The chemical problem at this site was a mixed surface: arginines and lysines lay close to greasy patches on strands and to the exposed backbone of a loop, so a binder had to answer positive charge and fill hydrophobic ground at once. The target was homoserine dehydrogenase from a Gammaproteobacteria bacterium, possibly a single domain of it; the enzyme makes homoserine from aspartate semialdehyde. The binder was an antibody Fv. Structures and outcomes alike were computed by a model, not measured, and whether any of these designs really binds is unknown.

Target: MSDIPIMSIEDVETACYLRMNALDQPGVLAEVSEVFAQHNISLEAVLQKEPAEGADKVHLVLLTKKVTESNINAAIAEVESFDEIEGSVARIRLEHLD

Starting binder, VH then VL: VH: QVQLQESGPGLVAPSQSLSITCTVSGFLLENNILNWVRQPPGKGLEWLGMILFGGSTVYNSALKSRLSISKDNSKSQVFLKMNSLHTDDTARYYCARFFAFPLDYWGQGTTVTVSS VL: DIVLTQSPASLSASVGETVTITCRASGNANDDLAWYQQKQGKSPQLLVYYADELEDGVPSRFSGSGSGTQYSLKINSLQPDDFGSYYCQHIYDDHFTFGGGTKLEIK

Predicted complex (target, then binder):
């Protein structure tokens, strides 16, 4: 018997700030953005600071709109699998973004 | 040229509320994350919270019940409010910009003294 | 939440010496670690971000290193202008965390 709805933690929605190290080469942002689009994750903002002279990597920052934990985890895992992405994706979960 | 400037009350009585304004220039507030940090006399830095592009806020969990951060993009201003002040809230209060990198530009800070 | 422990809390050194300040995280900080310098009576200034990347305009005698739970800031050939306080900082999940600081004083 269950009269109370059960929500899995994977069904919780939040907006996220994401930071990653990416190779400074054409097309990387487009590839990353396509991953989020394929997972039905809308982006609020995309930020990229100009790298220091001689650096071969850039720090890419994405701000997402509300997304379920399961969707964002899947997108992050796919982005982390790219050779163009070094290390893990840092995440800040945000309250009340919209 | 990026600039941030805090403006606050200076002296405030205990149990009252603190209001500080951070006025920014040289960047669009709506495209940046603004943070509040405080430093009690002779002590280290304490992060208070931040306000994001769309106005969402994140607070230091120890202070969350007393804090409110808001902004007005058209005036390029970010506001900090802290309720129920104690004397140990005496500190220099800074606003600082987070833009893809940790706090890269800081205001000069404003000192708030909480005393009877 | 990750707690940052800086050591030493204070340090005396002479101009020309090389010093190392450490920051230990209570869990994996994922290189999301920054260093700030604060001179007496001034606002903090960013020196290093992402553990080992120097901010523009910072002299190359400053260097950051480390990974996981252990991070360091090294200052080669100390100059008079380097004396002050140094703070490490981590951002992870949903807020910023500062270390307790290291005061670097002239001997």

Numbering runs sequentially along each chain, so it does not follow the usual antibody schemes. In the starting model, VH F98 and F99 packed on the target's Y17 and L47, while VL D32 and D93 formed salt bridges with the target's R19 and R93. The starting design was the first baseline.

The first round combined three VH substitutions: N31D in CDR-H1, G54Y in CDR-H2 and P102I in CDR-H3. Introduced together, they gave a predicted affinity that was greatly improved, and all three were carried forward. N31 had only grazed the target's L47, and D31 had no steady contact. G54 had touched nothing, whereas Y54 packed on the target's K66 and E95. Position 102 made no steady contact before or after, but nearby VH F101 now also packed on Y17, L18 and A90. The added aromatic surface at 54 may have helped, though the three substitutions were not separated.

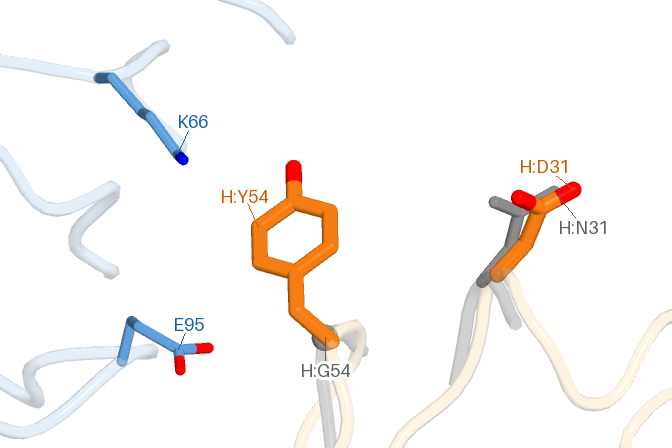
Close-up of VH G54Y and N31D near the target's K66 and E95, with the old side chains in gray, the new ones in orange, the target's residues in blue, and the old binder laid onto the new pose. In every panel, a dashed line is a polar contact in that particular model; the text goes by what most predictions agree on, which may be fewer bonds.

The next round paired VH F99Y in CDR-H3 with VL Y50E in CDR-L2. The outcome for predicted engagement of the target was no clear change, and the baseline stood. F99 had packed on the target's L47; Y99 also reached K49, H59 and V61, and its side chain hydrogen-bonded to the backbone of K49 and H59. VL Y50 had packed on R19, H59 and V61, with its own backbone hydrogen-bonded to H59. E50 instead formed a salt bridge with R19 and a hydrogen bond to H59. The pose shifted, and VH L52 and Y54 lost E95, so gains and losses may have offset each other.

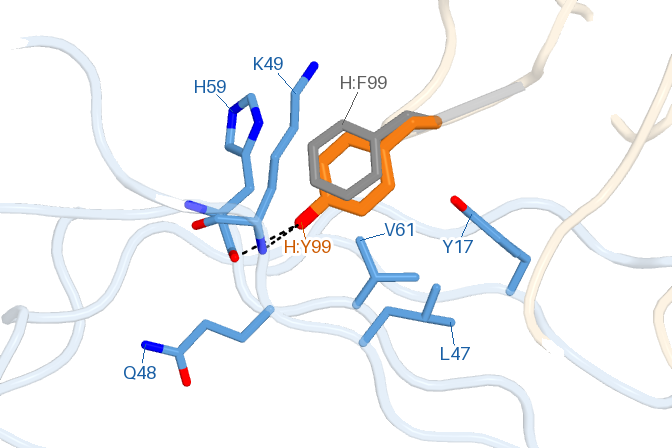
Close-up of VH F99Y near the target's L47, K49, H59 and V61, with the old binder laid onto the new pose.

VH A100L in CDR-H3 was then tried with VL Y50F. Upon these substitutions, the complex was predicted to form less readily than the baseline, which was kept. A100 had only brushed Y17, L47 and V61; L100 packed firmly on L47 and V61. F50 kept every contact of Y50, including the backbone hydrogen bond to H59. Elsewhere, VH F101 lost A90 and VL D56 lost its salt bridge with K49. The bulkier leucine may have cost more nearby than it gained, but the pair was not separated.

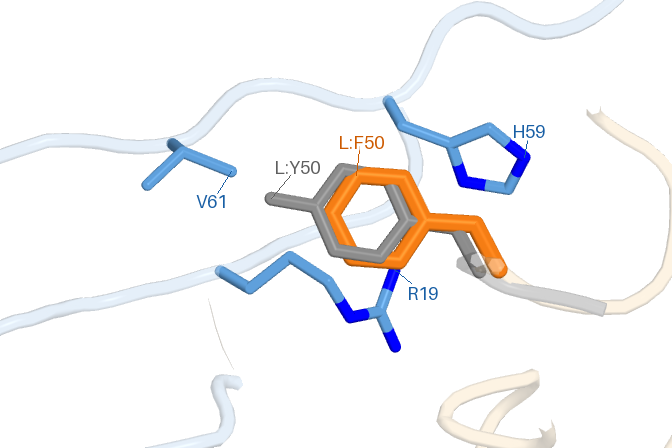
Close-up of VL Y50F near the target's R19, H59 and V61.

A single substitution followed in CDR-L3, VL D94N. The D94N variant was predicted to bind the target better, and it became the new baseline. D94 had hydrogen-bonded to and packed on the target's H96. N94 turned to R93, packing on it and hydrogen-bonding to its backbone through the side chain, while VH S56 lost a hydrogen bond to E95. A neutral amide may suit this spot better than a carboxylate, although trading one set of contacts for another does not fully explain the gain.

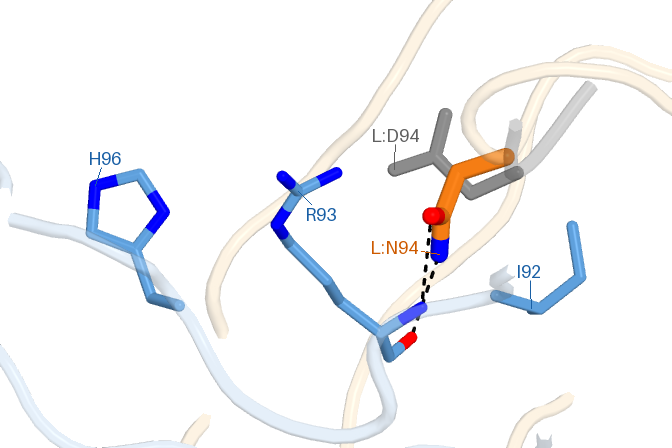
Close-up of VL D94N near the target's I92, R93 and H96.

The next round joined VL D32E in CDR-L1 to VL Y50R. With both in the binder, its complex with the target was predicted to form far less readily, and the baseline was unchanged. E32 kept the salt bridge that D32 had made with the target's R19. R50, however, placed a like charge close to R19 and lost the packing on H59 and V61 and the backbone hydrogen bond. The pose shifted, and VH F53 lost its backbone-to-backbone hydrogen bond with L94. Repulsion between the two arginines is a plausible cause, though D32E came along with it.

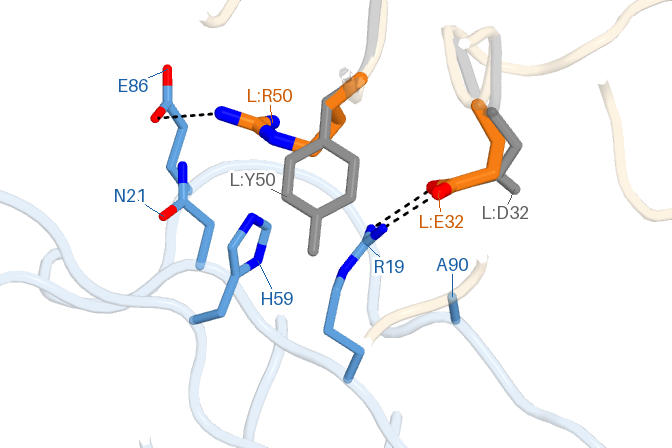
Close-up of VL Y50R and D32E near the target's R19 and H59, with the old binder laid onto the new pose.

Three substitutions then restored starting residues: VH D31N, VH Y54G and VL N94D. The variant's predicted affinity probably sank below the baseline, which was retained. Residue 31 had no steady contact in either form. G54 gave up Y54's packing on the target's E95, and D94 lost the hydrogen bond to the backbone of R93, only grazing I92. Lost side-chain contact at 54 and 94 may account for the decline, without showing which mattered more.

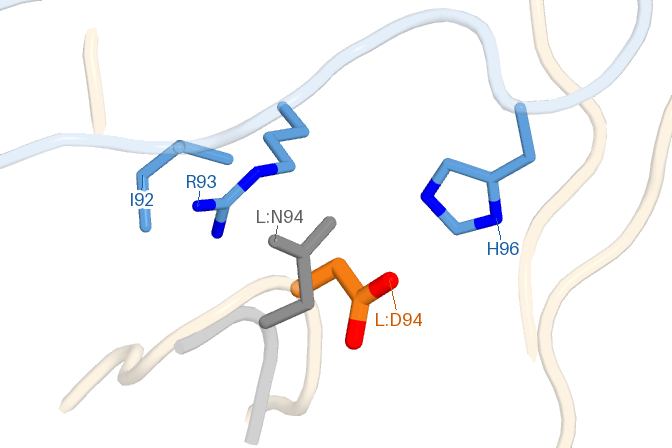
Close-up of VL N94D near the target's I92, R93 and H96.

VH F101R, in CDR-H3, was tested alone. Introduced into the binder, it gave a predicted affinity that was severely compromised, and F101 stayed. The phenylalanine had packed on the target's Y17, L18, R19, A90 and I92; the model could not place the arginine with confidence. A charged side chain probably suited this largely hydrophobic contact poorly, with R19 close by as well.

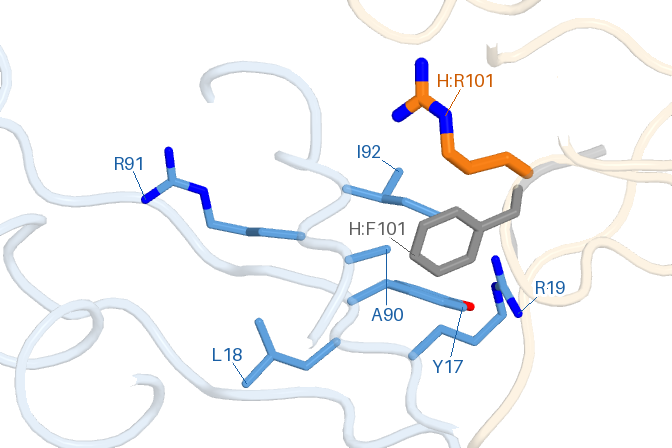
Close-up of VH F101R near the target's Y17, L18, R19, A90 and I92.

VL Y50M was also tested alone. Its outcome for predicted engagement of the target was no clear change, so the baseline stood. M50 packed only on the target's H59, giving up R19, V61 and the backbone hydrogen bond. The pose shifted: VH F53 gained Y17 and L63 but lost its backbone hydrogen bond with L94, and VH F99 gained K49. These new contacts may have made up for the losses.

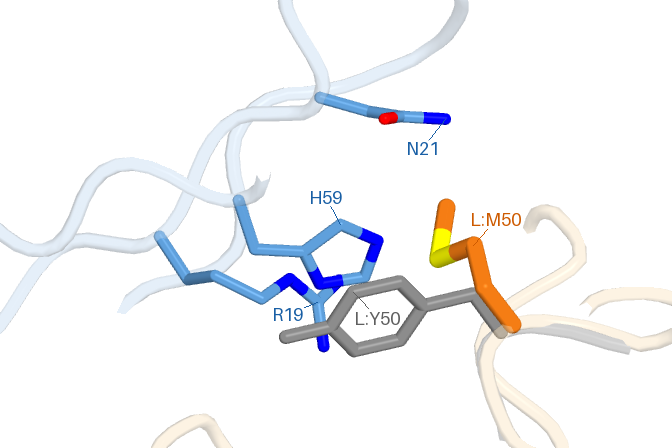
Close-up of VL Y50M near the target's R19 and H59, with the old binder laid onto the new pose.

The following round combined VH F101I with VL N30D in CDR-L1 and VL I91T in CDR-L3. Upon these substitutions, the complex was predicted to form far less readily, and none was kept. F101 had its broad packing, N30 had hydrogen-bonded to the target's R19 and S88, and I91 had packed on I92. None of the three replacements could be placed confidently. Isoleucine lacks the aromatic face of phenylalanine, which may have mattered, but the round cannot assign the loss.

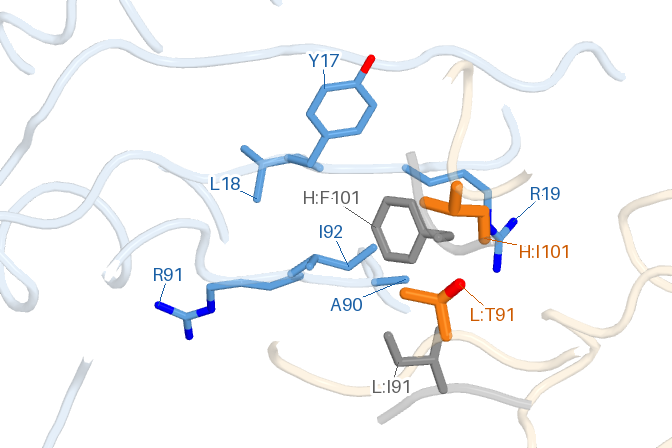
Close-up of VH F101I and VL I91T near the target's Y17, L18, R19, A90 and I92.

VH Y54R was next, on its own. The Y54R variant was predicted to bind the target about as well as the baseline, which kept Y54. The tyrosine had packed on the target's E95; the arginine packed on H96 instead, with a like charge close to K66. The new packing may have balanced that unfavorable charge.

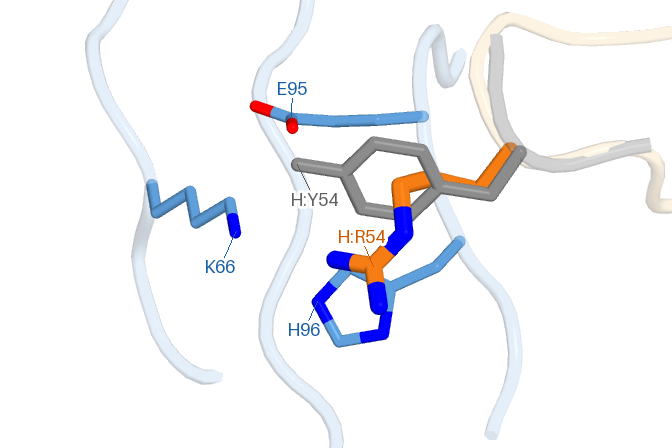
Close-up of VH Y54R near the target's K66, E95 and H96.

VH S56Q in CDR-H2, VH F101W and VL D93E in CDR-L3 were tried together. With all three in the binder, its complex was predicted to form less readily, and the baseline held. Yet Q56 added a hydrogen bond to the target's H96, W101 kept all of F101's packing and added R91, and E93 formed salt bridges with both R91 and R93 where D93 had reached only R93. The contacts do not explain this loss.

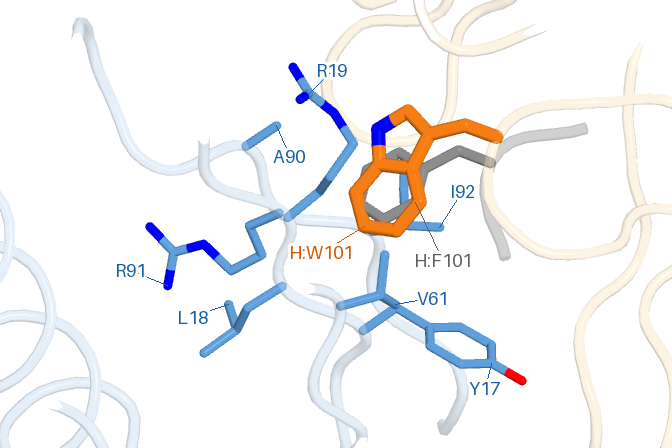
Close-up of VH F101W near the target's Y17, L18, R19, A90, R91 and I92.

VH Y54P was then combined with VL Y50R and VL D52N, the latter two in CDR-L2. The variant's predicted affinity probably sank far below the baseline, which was kept. P54 had no steady contact, and N52 lost the hydrogen bond that D52 had made to the target's H59. R50 again sat close to R19, a like charge, though it still packed on H59. The pose shifted. Charge repulsion at 50 may have contributed, but three changes were in play.

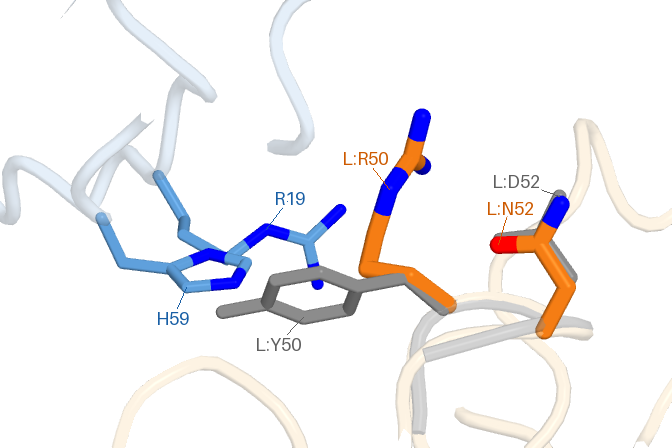
Close-up of VL Y50R and D52N near the target's R19 and H59, with the old binder laid onto the new pose.

VH L52W in CDR-H2 was paired with VL D32R. Introduced into the binder, they gave a predicted affinity that was severely compromised, and neither was kept. L52 had packed on the target's L94 and E95; W52 packed on Y17, I92, L94 and L97. R32 replaced the salt bridge to R19 with glancing contact to R19, A90 and R91. Putting positive charge beside arginines was probably unfavorable, but the shifted pose and the tryptophan leave the share of each open.

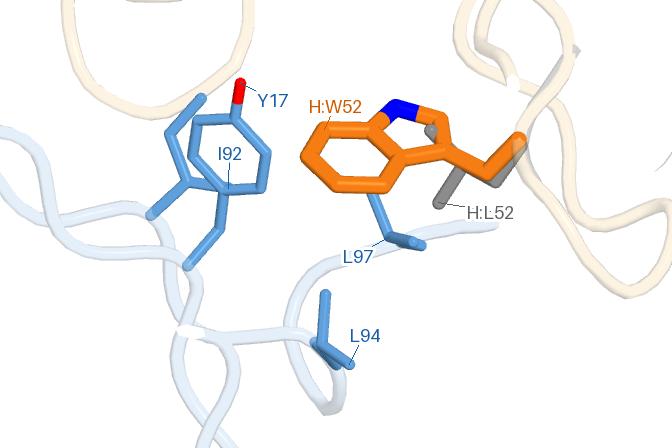
Close-up of VH L52W near the target's Y17, I92, L94 and L97, with the old binder laid onto the new pose.

The next round changed VH F98H and F101Y in CDR-H3, with VL Y49E in the framework. The outcome for predicted engagement of the target was a large loss, and the baseline remained. H98 kept the target's Y17 but lost I92 and L94. Y101 lost L18, though its side chain gained hydrogen bonds to the backbone of R91 and I92. E49 exchanged a hydrogen bond to K49 for a salt bridge. The more polar histidine may have suited the hydrophobic contact at 98 less well, but the pose also shifted.

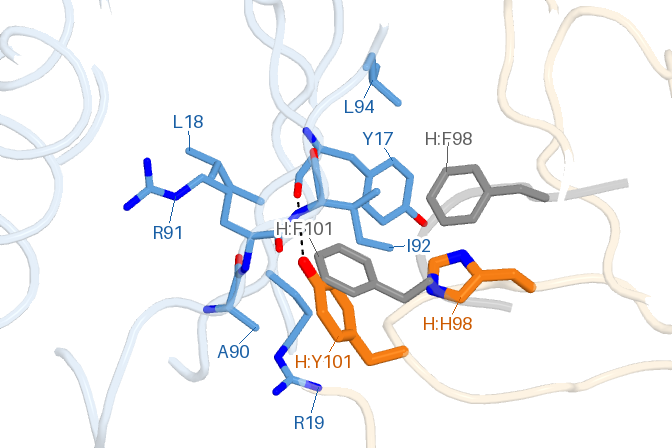
Close-up of VH F101Y and F98H near the target's Y17, L18, R19, A90, R91, I92 and L94.

VH Y54G, VL D32N and VL N94D came next. Upon these substitutions, the complex was predicted to form far less readily, and the baseline was left alone. G54 barely met the target's E95, D94 had no steady contact, and N32 only grazed R19. Asparagine carries no charge to pair with that arginine, a likely part of the loss, though not one isolated here.

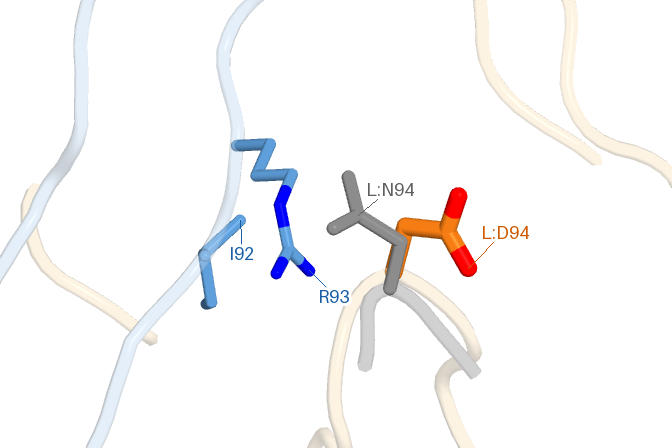
Close-up of VL N94D near the target's I92 and R93.

VH F101P returned to position 101 alone. The F101P variant was predicted to bind the target far worse, so F101 was retained. Proline merely grazed Y17 and I92, where phenylalanine had packed on five target residues. VH F98 also lost Y17. The smaller, non-aromatic side chain probably left too little contact.

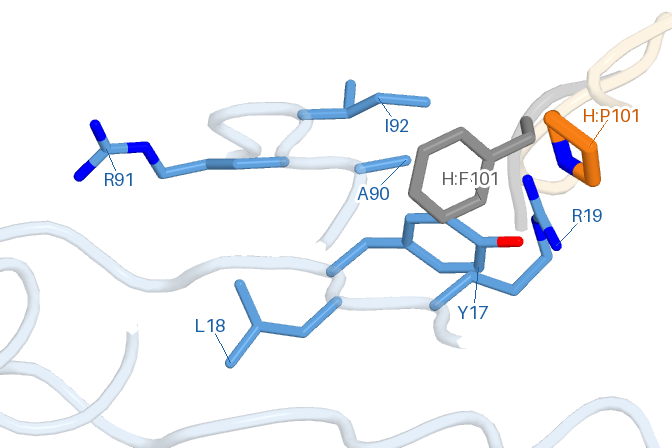
Close-up of VH F101P near the target's Y17, L18, R19, A90 and I92.

Two neighboring CDR-H2 substitutions followed, VH F53I and Y54L. With both in the binder, its complex with the target was predicted to form more readily, and the pair joined the baseline. I53 preserved F53's packing on the target's L94 and E95 and its backbone-to-backbone hydrogen bond with L94. L54 kept E95 and added H96. VH L52 also gained H96, and VL N94 gained L97. Compact hydrophobic side chains may suit this loop, though the two were not separated.

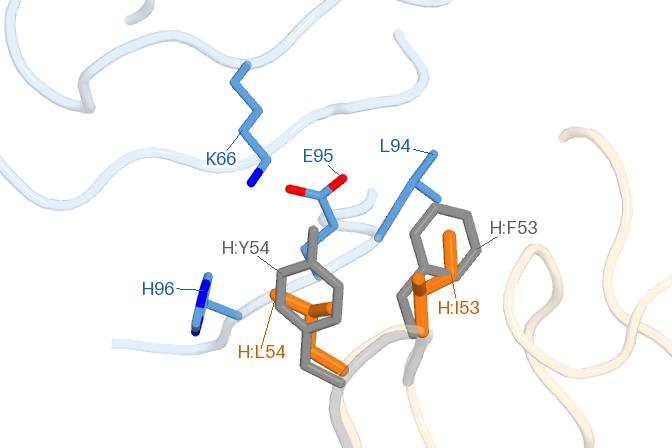
Close-up of VH F53I and Y54L near the target's L94, E95 and H96.

VL Y50K and D52T were then tried in CDR-L2. The variant's predicted affinity probably sank far below the baseline, and both were dropped. K50 packed only on the target's R19, as a like charge, losing H59 and V61; T52 lost D52's hydrogen bond to H59. The pose shifted, and VH L52 lost E95 and H96. Repulsion at R19 again offers a reasonable explanation, with the change at 52 a possible contributor.

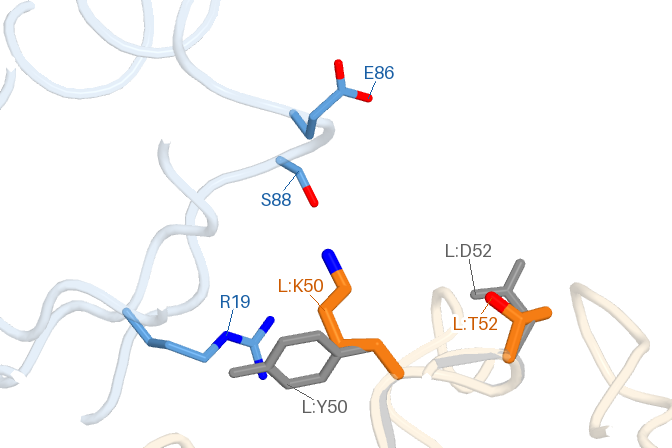
Close-up of VL Y50K and D52T near the target's R19, with the old binder laid onto the new pose.

The best design overall was therefore the baseline set by F53I and Y54L. Relative to the start it carried VH N31D, F53I, G54L and P102I, plus VL D94N, and its predicted affinity was far better.

Final binder, VH then VL: VH: QVQLQESGPGLVAPSQSLSITCTVSGFLLEDNILNWVRQPPGKGLEWLGMILILGSTVYNSALKSRLSISKDNSKSQVFLKMNSLHTDDTARYYCARFFAFILDYWGQGTTVTVSS VL: DIVLTQSPASLSASVGETVTITCRASGNANDDLAWYQQKQGKSPQLLVYYADELEDGVPSRFSGSGSGTQYSLKINSLQPDDFGSYYCQHIYDNHFTFGGGTKLEIK

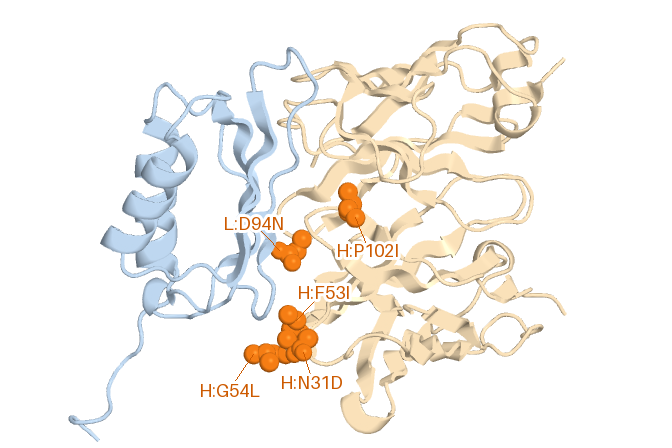
The whole final complex, with the target in pale blue, the binder in pale orange, and the side chains that differ from the start as orange spheres.

For this target, the predictions favored a phenylalanine at VH 101, packed across Y17, L18, R19, A90 and I92. Arginine and proline each failed there alone by a wide margin; isoleucine, tyrosine and tryptophan also fell short, but always in company. VH F98 supported the same hydrophobic area, and its one replacement, histidine, was likewise tested only in a group.

Along the loop at L94 to L97, the predictions favored compact hydrophobic side chains at VH 52 to 54. Position 54 was forgiving, since arginine was about as good as tyrosine, while glycine and proline, which gave up the packing, appeared only in losing combinations.

On the VL side, acids suited the basic residues: D32 faced R19, D93 faced R93 and D56 faced K49. Losing the charge at 32, or reversing it, accompanied large losses, though never alone. D52 is best kept for its hydrogen bond to H59, with similar doubt. Position 50 tolerated methionine, and glutamate in a pair, but arginine and lysine beside R19 are best avoided: every combination containing them did far worse. At VL 94, the predictions favored asparagine over aspartate, the clearest gain from a single substitution. More contacts did not guarantee a better prediction, as the round with W101 showed.